Student: The target is ribosome-binding factor A from the Parcubacteria group: MQFQRILRVNELLRKELSRIVLESVELPESVFVTIAQAVSSPDLQHAKIYVTIIPEERSQQALAVLSKNIFEIQQKLNKRLVMRPIPKIEFVMI

The starting nanobody, numbered sequentially along its chain, is: QVQLQESGGGLVQAGGSLRLSCAASGSITNPELMGWYRQAPGKQREFVAISDEVRTMYAGSVKGRFTISRDNAKNTVYLQMNSLEPEDTAVYYCNVLYGIVQYWGQGTQVTVSA

Predicted structure:
Amino acid sequence: MQFQRILRVNELLRKELSRIVLESVELPESVFVTIAQAVSSPDLQHAKIYVTIIPEERSQQALAVLSKNIFEIQQKLNKRLVMRPIPKIEFVMI
Amino acid sequence: QVQLQESGGGLVQAGGSLRLSCAASGSITNPELMGWYRQAPGKQREFVAISDEVRTMYAGSVKGRFTISRDNAKNTVYLQMNSLEPEDTAVYYCNVLYGIVQYWGQGTQVTVSA
């Protein structure tokens, strides 16, 4: 039962963060960011958000933009989700 | 088991067109990304085109000449290649991101003669 909740939370994070990044983050031109998977801790306090970034030569630049905007992204996530707690996110390259 | 099968390569004169297909089999449903890369002899594999369900992106060298498209009913991605040039000669590889795993096809040869 708790395992099933974690899986549902992970999919919700992936879906909502995909929308937030697409709509709200100014990425460098000609960069394609995809949120592939979210993995929450068992206590739902933290989540790793696995991303791919194309092209590879711009991946560090785009990841830096995501990290610089992480507080704003987290705030938007918190406003979209009704659950509590909401995991604190970090972006991780695949 | 996931397999990718490319088809549609061949020999064409400069200025001609080809359409590549890549059918994904097995348990793939709605992959996160589908795309095409290419590799000429002695060169590194380079990005050509990618698509999710919302966006597309092309390498600068093919933009305006190549079009990527998807047929979800057939679980297939296409690359329409127009105005082909000799420098487009390469083995073209299908690439699919499903979950966090990337899958690659075996490649299809495209040769553009002057």
């Amino acid at each position: 039962m708790q395992f099933q909740r974690i899986l549902r939370v992970n999919e919700l994070l992936r879906k909502e963060l995909s929308r937030i990044v697409l709509e709200s983050v100014e990425l460098p031109e000609s960069v394609f960011v995809t949120i592939a998977q979210a993995v929450s801790s068992p206590d739902l306090q933290h989540a790793k958000i696995y991303v791919t970034i194309i092209p590879e030569e711009r991946s560090q630049q785009a990841l830096a933009v995501l990290s610089k905007n992480i507080f704003e992204i987290q705030q938007k996530l918190n406003k979209r989700l009704v659950m509590r707690p909401i995991p604190k996110i970090e972006f991780v390259m695949i | 088991q996931v397999q990718l099968q490319e088809s549609g390569g061949g020999l064409v004169q400069a200025g001609g067109s080809l359409r590549l297909s890549c059918a994904a089999s097995g348990s793939i449903t709605n992959p996160e990304l589908m795309g095409w890369y290419r590799q000429a002899p002695g060169k590194q594999r380079e990005f050509v085109a990618i698509s999710d369900e919302v966006r597309t992106m092309y390498a600068g060298s093919v933009k305006g000449r190549f079009t990527i498209s998807r047929d979800n009913a057939k679980n297939t991605v296409y690359l329409q290649m127009n105005s082909l040039e000799p420098e487009d000669t390469a083995v073209y590889y299908c690439n699919v991101l499903y979950g966090i795993v990337q899958y690659w096809g075996q490649g299809t040869q495209v040769t553009v003669s002057a």

Tutor: Every structure here is modeled, so each effect on binding is a prediction rather than a measurement.

Student: Does R55V/M57I damage the binder's interface with the target?

Tutor: Yes, binding likely suffers. In the parent sequence, CDR2 residue R55 lies against target L22 and F32 and hydrogen-bonds to the V33 backbone, while binder M57 covers target S30, V31, F32 and I54. The mutant cannot be placed reliably. Valine cannot make that side-chain hydrogen bond, and both replacements have less reach, but either could be responsible. Neither is kept.

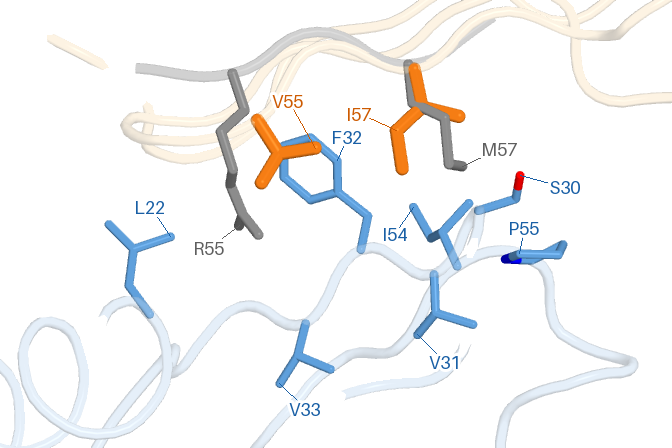
R55V/M57I is laid onto the earlier pose near target L22, F32, V33 and I54, with old side chains gray, new ones orange and target residues blue. The close-ups each come from a single predicted structure, whose polar contacts are dashed; the text counts only contacts that most of the models share.

Student: Does binding get worse or better with L33W?

Tutor: Better, most likely. In CDR1, leucine touches target F32 and T34. Tryptophan keeps both and reaches target T52, adding packing and a hydrogen bond, although binder R55 loses contact with target L22. The broad indole ring, with its NH donor, seems to suit these aromatic and hydroxyl-bearing strand residues. L33W joins the parent sequence.

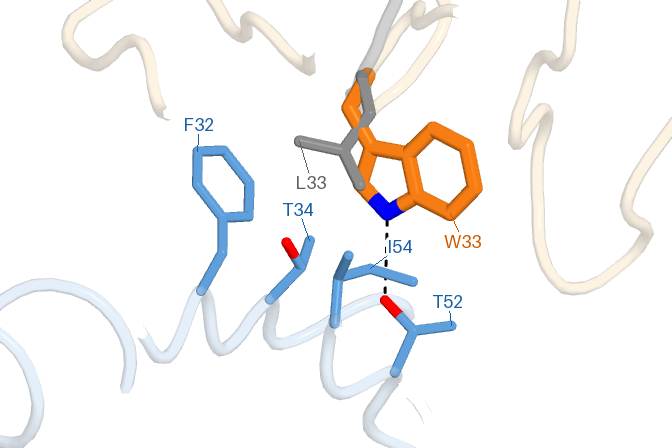
L33W is shown with target F32, T34, T52 and I54.

Student: Would E32Q/E53D be preferred over the parent sequence?

Tutor: No, the parent is predicted to bind far better, and it stays. Binder E32 only grazes target R14, T34 and A36, and binder E53 has no stable contact, yet the mutant finds no dependable binding position. Such sparse contacts don't explain so large a loss.

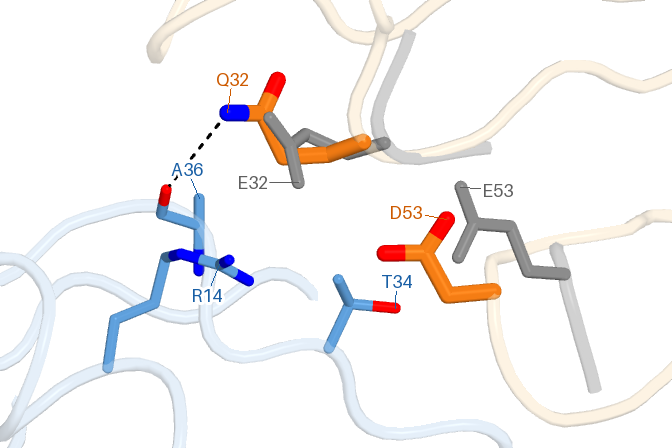
E32Q/E53D is shown with target R14, T34 and A36.

Student: Where does E32Q alone stand relative to the parent sequence?

Tutor: Behind it in predicted binding, so it is dropped. Glutamine rests against target A36 and hydrogen-bonds to its backbone, while binder W33 gains target I54 and binder I100 gains target Y50. These gains don't account for the result: added contacts need not improve a design.

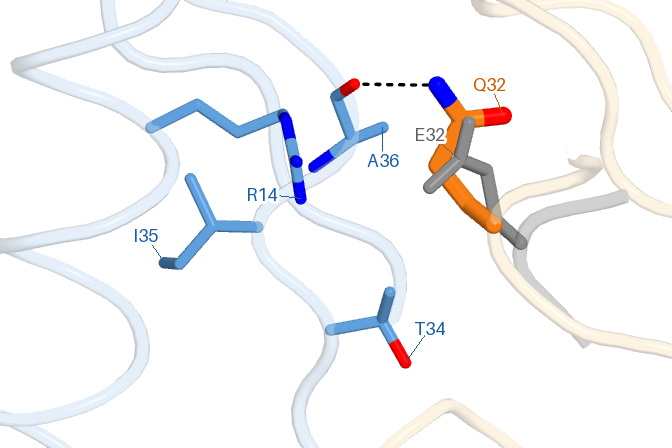
E32Q is shown with target R14, T34, I35 and A36.

Student: Does Y58L/V101I harm the interface?

Tutor: No, it likely benefits binding. Neither position 58 in CDR2 nor 101 in CDR3 touches the target consistently, before or after. The effect may be indirect, and I can't credit either substitution alone. Both enter the parent sequence.

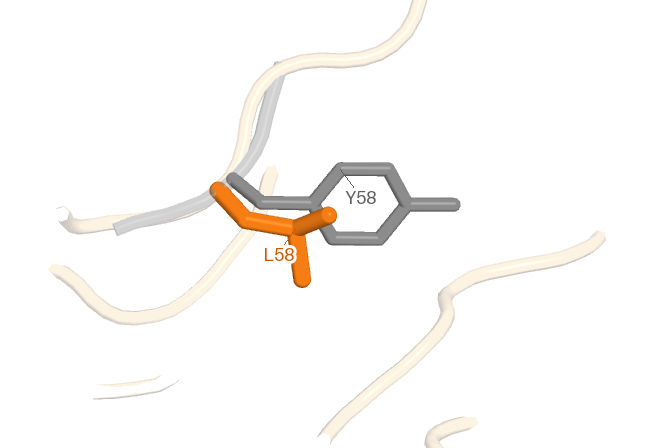
Y58L is shown, with no target residue close enough to draw.

Student: Is binding worse or better with I50P/S51D?

Tutor: Much worse, most likely, so the parent stays. Binder I50 sits against target F32 and I54, and binder S51 brushes F32. The mutant has no convincing placement. Proline may distort the binder's strand, and aspartate brings charge near a hydrophobic patch, but their effects aren't separated here.

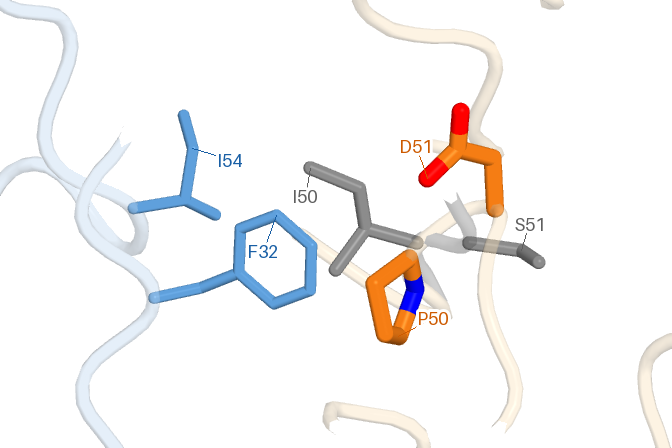
I50P/S51D is laid onto the earlier pose beside target F32 and I54.

Student: Would I50T be preferred for engaging the target?

Tutor: No, the parent sequence is expected to bind far better and is retained. This mutant also lacks a reliable fit. Threonine is branched like isoleucine but smaller and polar, which suggests that target F32 and I54 need a substantial nonpolar partner here.

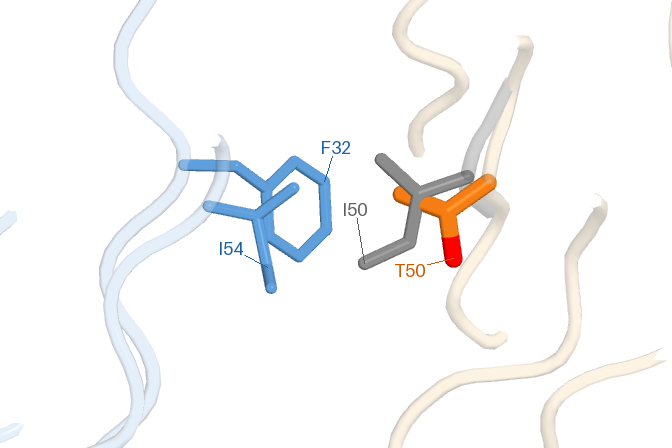
I50T is laid onto the earlier pose beside target F32 and I54.

Student: Where does T29A stand against the parent sequence?

Tutor: About level in the predictions. Neither threonine nor alanine at this CDR1 position keeps contact with the target, so the hydroxyl appears dispensable. The parent keeps T29.

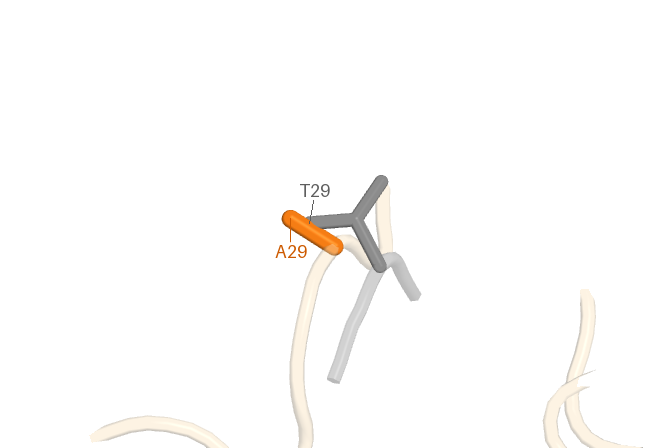
T29A is shown, with no target residue near enough to draw.

Student: Does R55H damage the interface?

Tutor: Yes, binding likely suffers greatly. Arginine lies along target F32 and hydrogen-bonds to the V33 backbone, whereas the histidine mutant cannot be positioned with confidence. Histidine can donate a hydrogen bond, but like the earlier valine it is probably too short to do arginine's job. R55 stays.

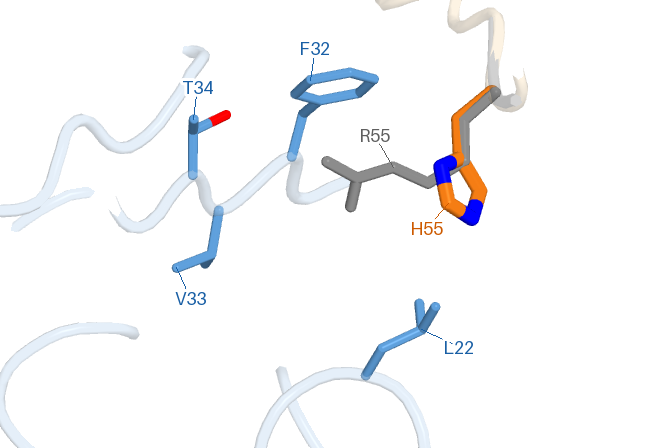
R55H is laid onto the earlier pose near target L22, F32, V33 and T34.

Student: Does Q102K make binding worse or better?

Tutor: Better, most likely. In CDR3, glutamine just brushes target T52, while lysine lightly touches both T52 and E56. Attraction between the positive lysine and that glutamate is a plausible reason, though the contact is marginal. Q102K joins the parent sequence.

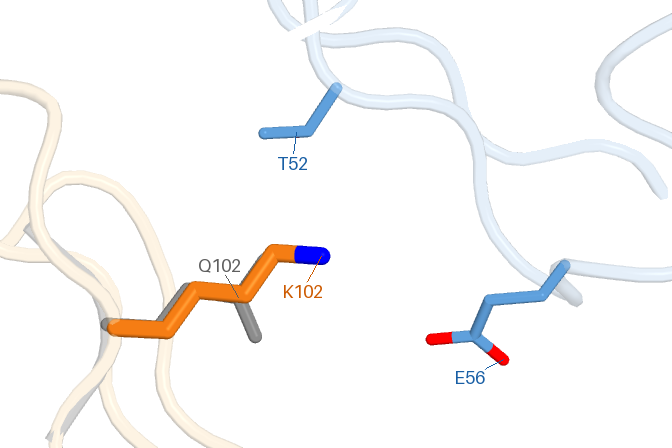
Q102K is shown with target T52 and E56.

Student: Would E32Q be preferred over this updated parent?

Tutor: No, neither is predicted to bind better, so E32 stays. Glutamate now only skims target T34, and glutamine again hydrogen-bonds to the target's A36 backbone without benefit. The earlier penalty is absent, so the effect may depend on the rest of the binder.

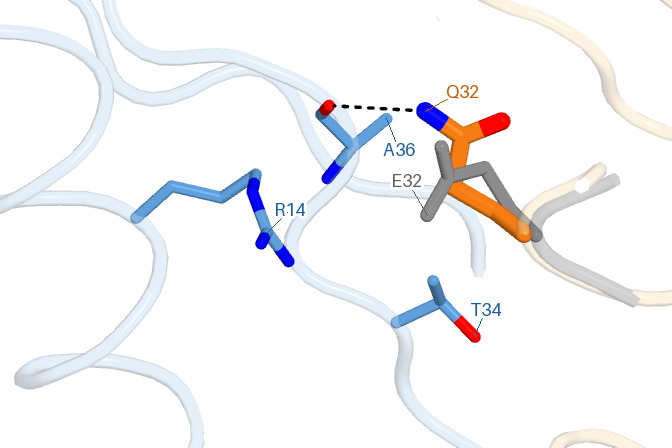
E32Q is shown with target R14, T34 and A36.

Student: Where does L97H stand relative to the parent sequence?

Tutor: Far behind in predicted binding, and it is discarded. Leucine in CDR3 presses against target T52, and the mutant has no trustworthy bound arrangement. A rigid, polar imidazole probably fits poorly in a space suited to an aliphatic side chain.

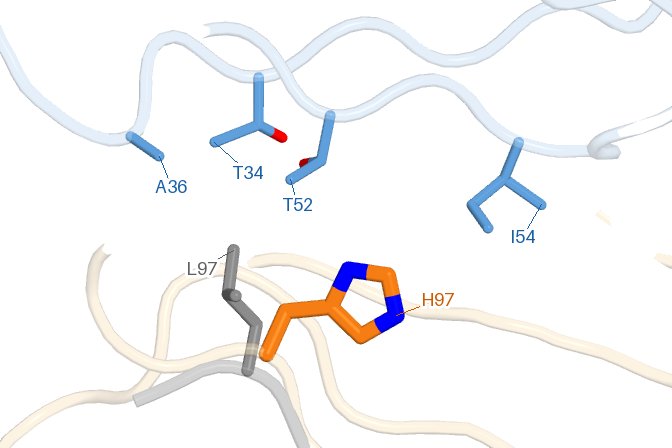
L97H is shown with target T34, A36, T52 and I54.

Student: Does I28L/E53D hurt the interface?

Tutor: No, binding likely holds. Neither binder position engages the target steadily in either form, and the parent is unchanged. E53D is tolerated here, so the large loss with E32Q/E53D may reflect that pairing or the earlier parent.

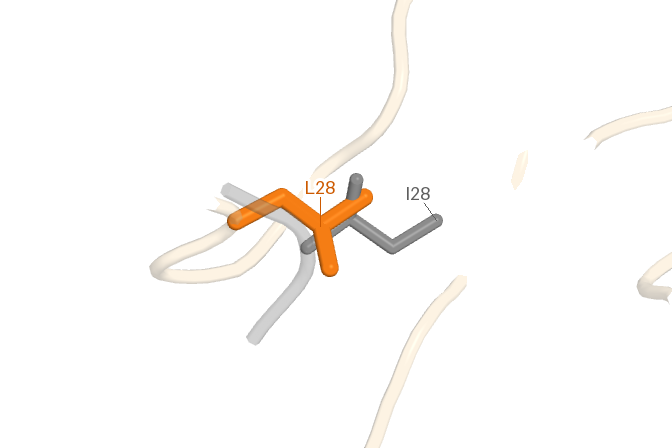
I28L is shown, with no target residue close enough to draw.

Student: Does binding get worse or better with P31A/S51R?

Tutor: Most likely neither. Binder position 31 makes no lasting contact as proline or alanine, and arginine at 51 only grazes target F32, as serine does. Its extra length presumably points away from the interface. Neither substitution is adopted.

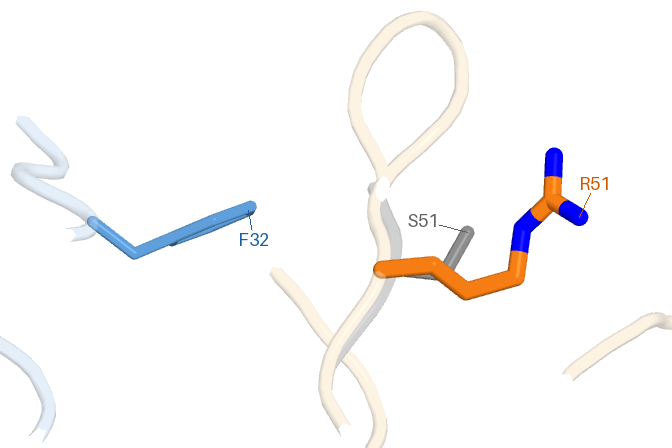
S51R is shown with target F32.

Student: Would I28L/E32Q be preferred over the parent sequence?

Tutor: No, their expected binding is about equal, and the parent stays. Binder position 28 still has no steady partner. Q32 trades a faint touch on target T34 for the A36 backbone hydrogen bond, which may merely replace a bond to water.

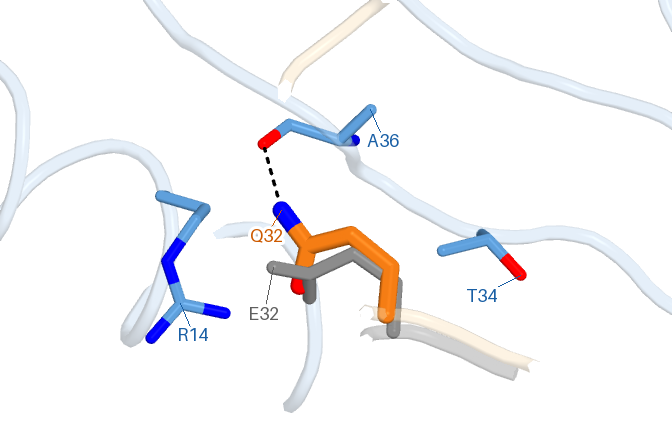
E32Q is shown beside target R14, T34 and A36.

Student: Where does I28L/S51R stand?

Tutor: Level with the parent sequence in predicted binding, so it isn't carried forward. Neither side chain at binder position 28 holds a contact, and position 51 remains at the edge of target F32, consistent with both being peripheral.

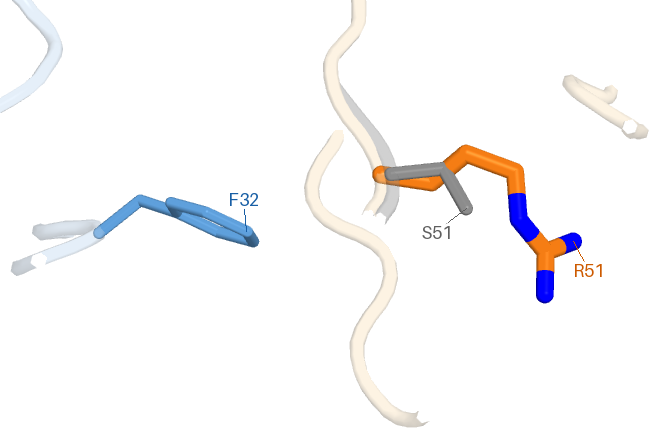
S51R is shown beside target F32.

Student: Which design is best overall?

Tutor: The one carrying L33W/Y58L/V101I/Q102K, which has a confidently modeled interface and is predicted to bind far better than the start: QVQLQESGGGLVQAGGSLRLSCAASGSITNPEWMGWYRQAPGKQREFVAISDEVRTMLAGSVKGRFTISRDNAKNTVYLQMNSLEPEDTAVYYCNVLYGIIKYWGQGTQVTVSA

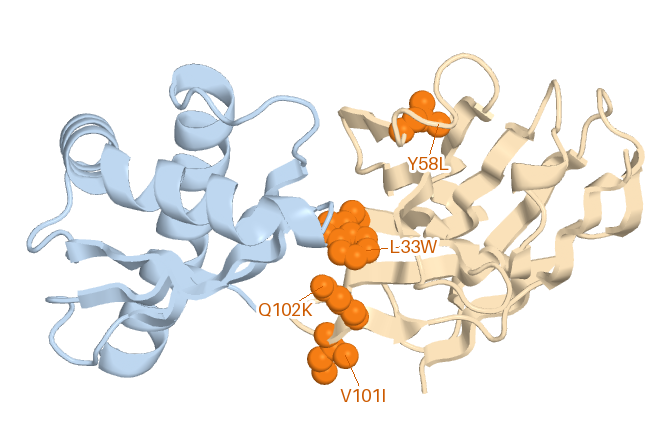
The whole final complex shows the target in pale blue and the binder in pale orange, with the L33W/Y58L/V101I/Q102K side chains as orange spheres.

Student: What does this target want from a binder?

Tutor: The predictions favor hydrophobic cover over target F32 and I54. Binder W33, I50 and M57 touch both, with D52 against F32 and framework F47 against I54 and P55. They favor tryptophan at binder position 33, which also hydrogen-bonds to target T52, nonpolar leucine at 97 against that same threonine, and arginine at 55 to reach the target's V33 backbone.

Around this core, binder I100 meets target Q37 and I94, and binder Y37 hydrogen-bonds to target E56, near which a lysine at 102 is favored. Y58L/V101I helps as a pair, for reasons the contacts don't reveal.

The predictions argue against threonine at binder position 50, histidine at 55 or 97, and the pairs R55V/M57I, I50P/S51D and E32Q/E53D. E32Q brings no gain despite its hydrogen bond. Above all, they favor keeping the nonpolar packing at 50 and 97 and the long hydrogen-bond donor at 55.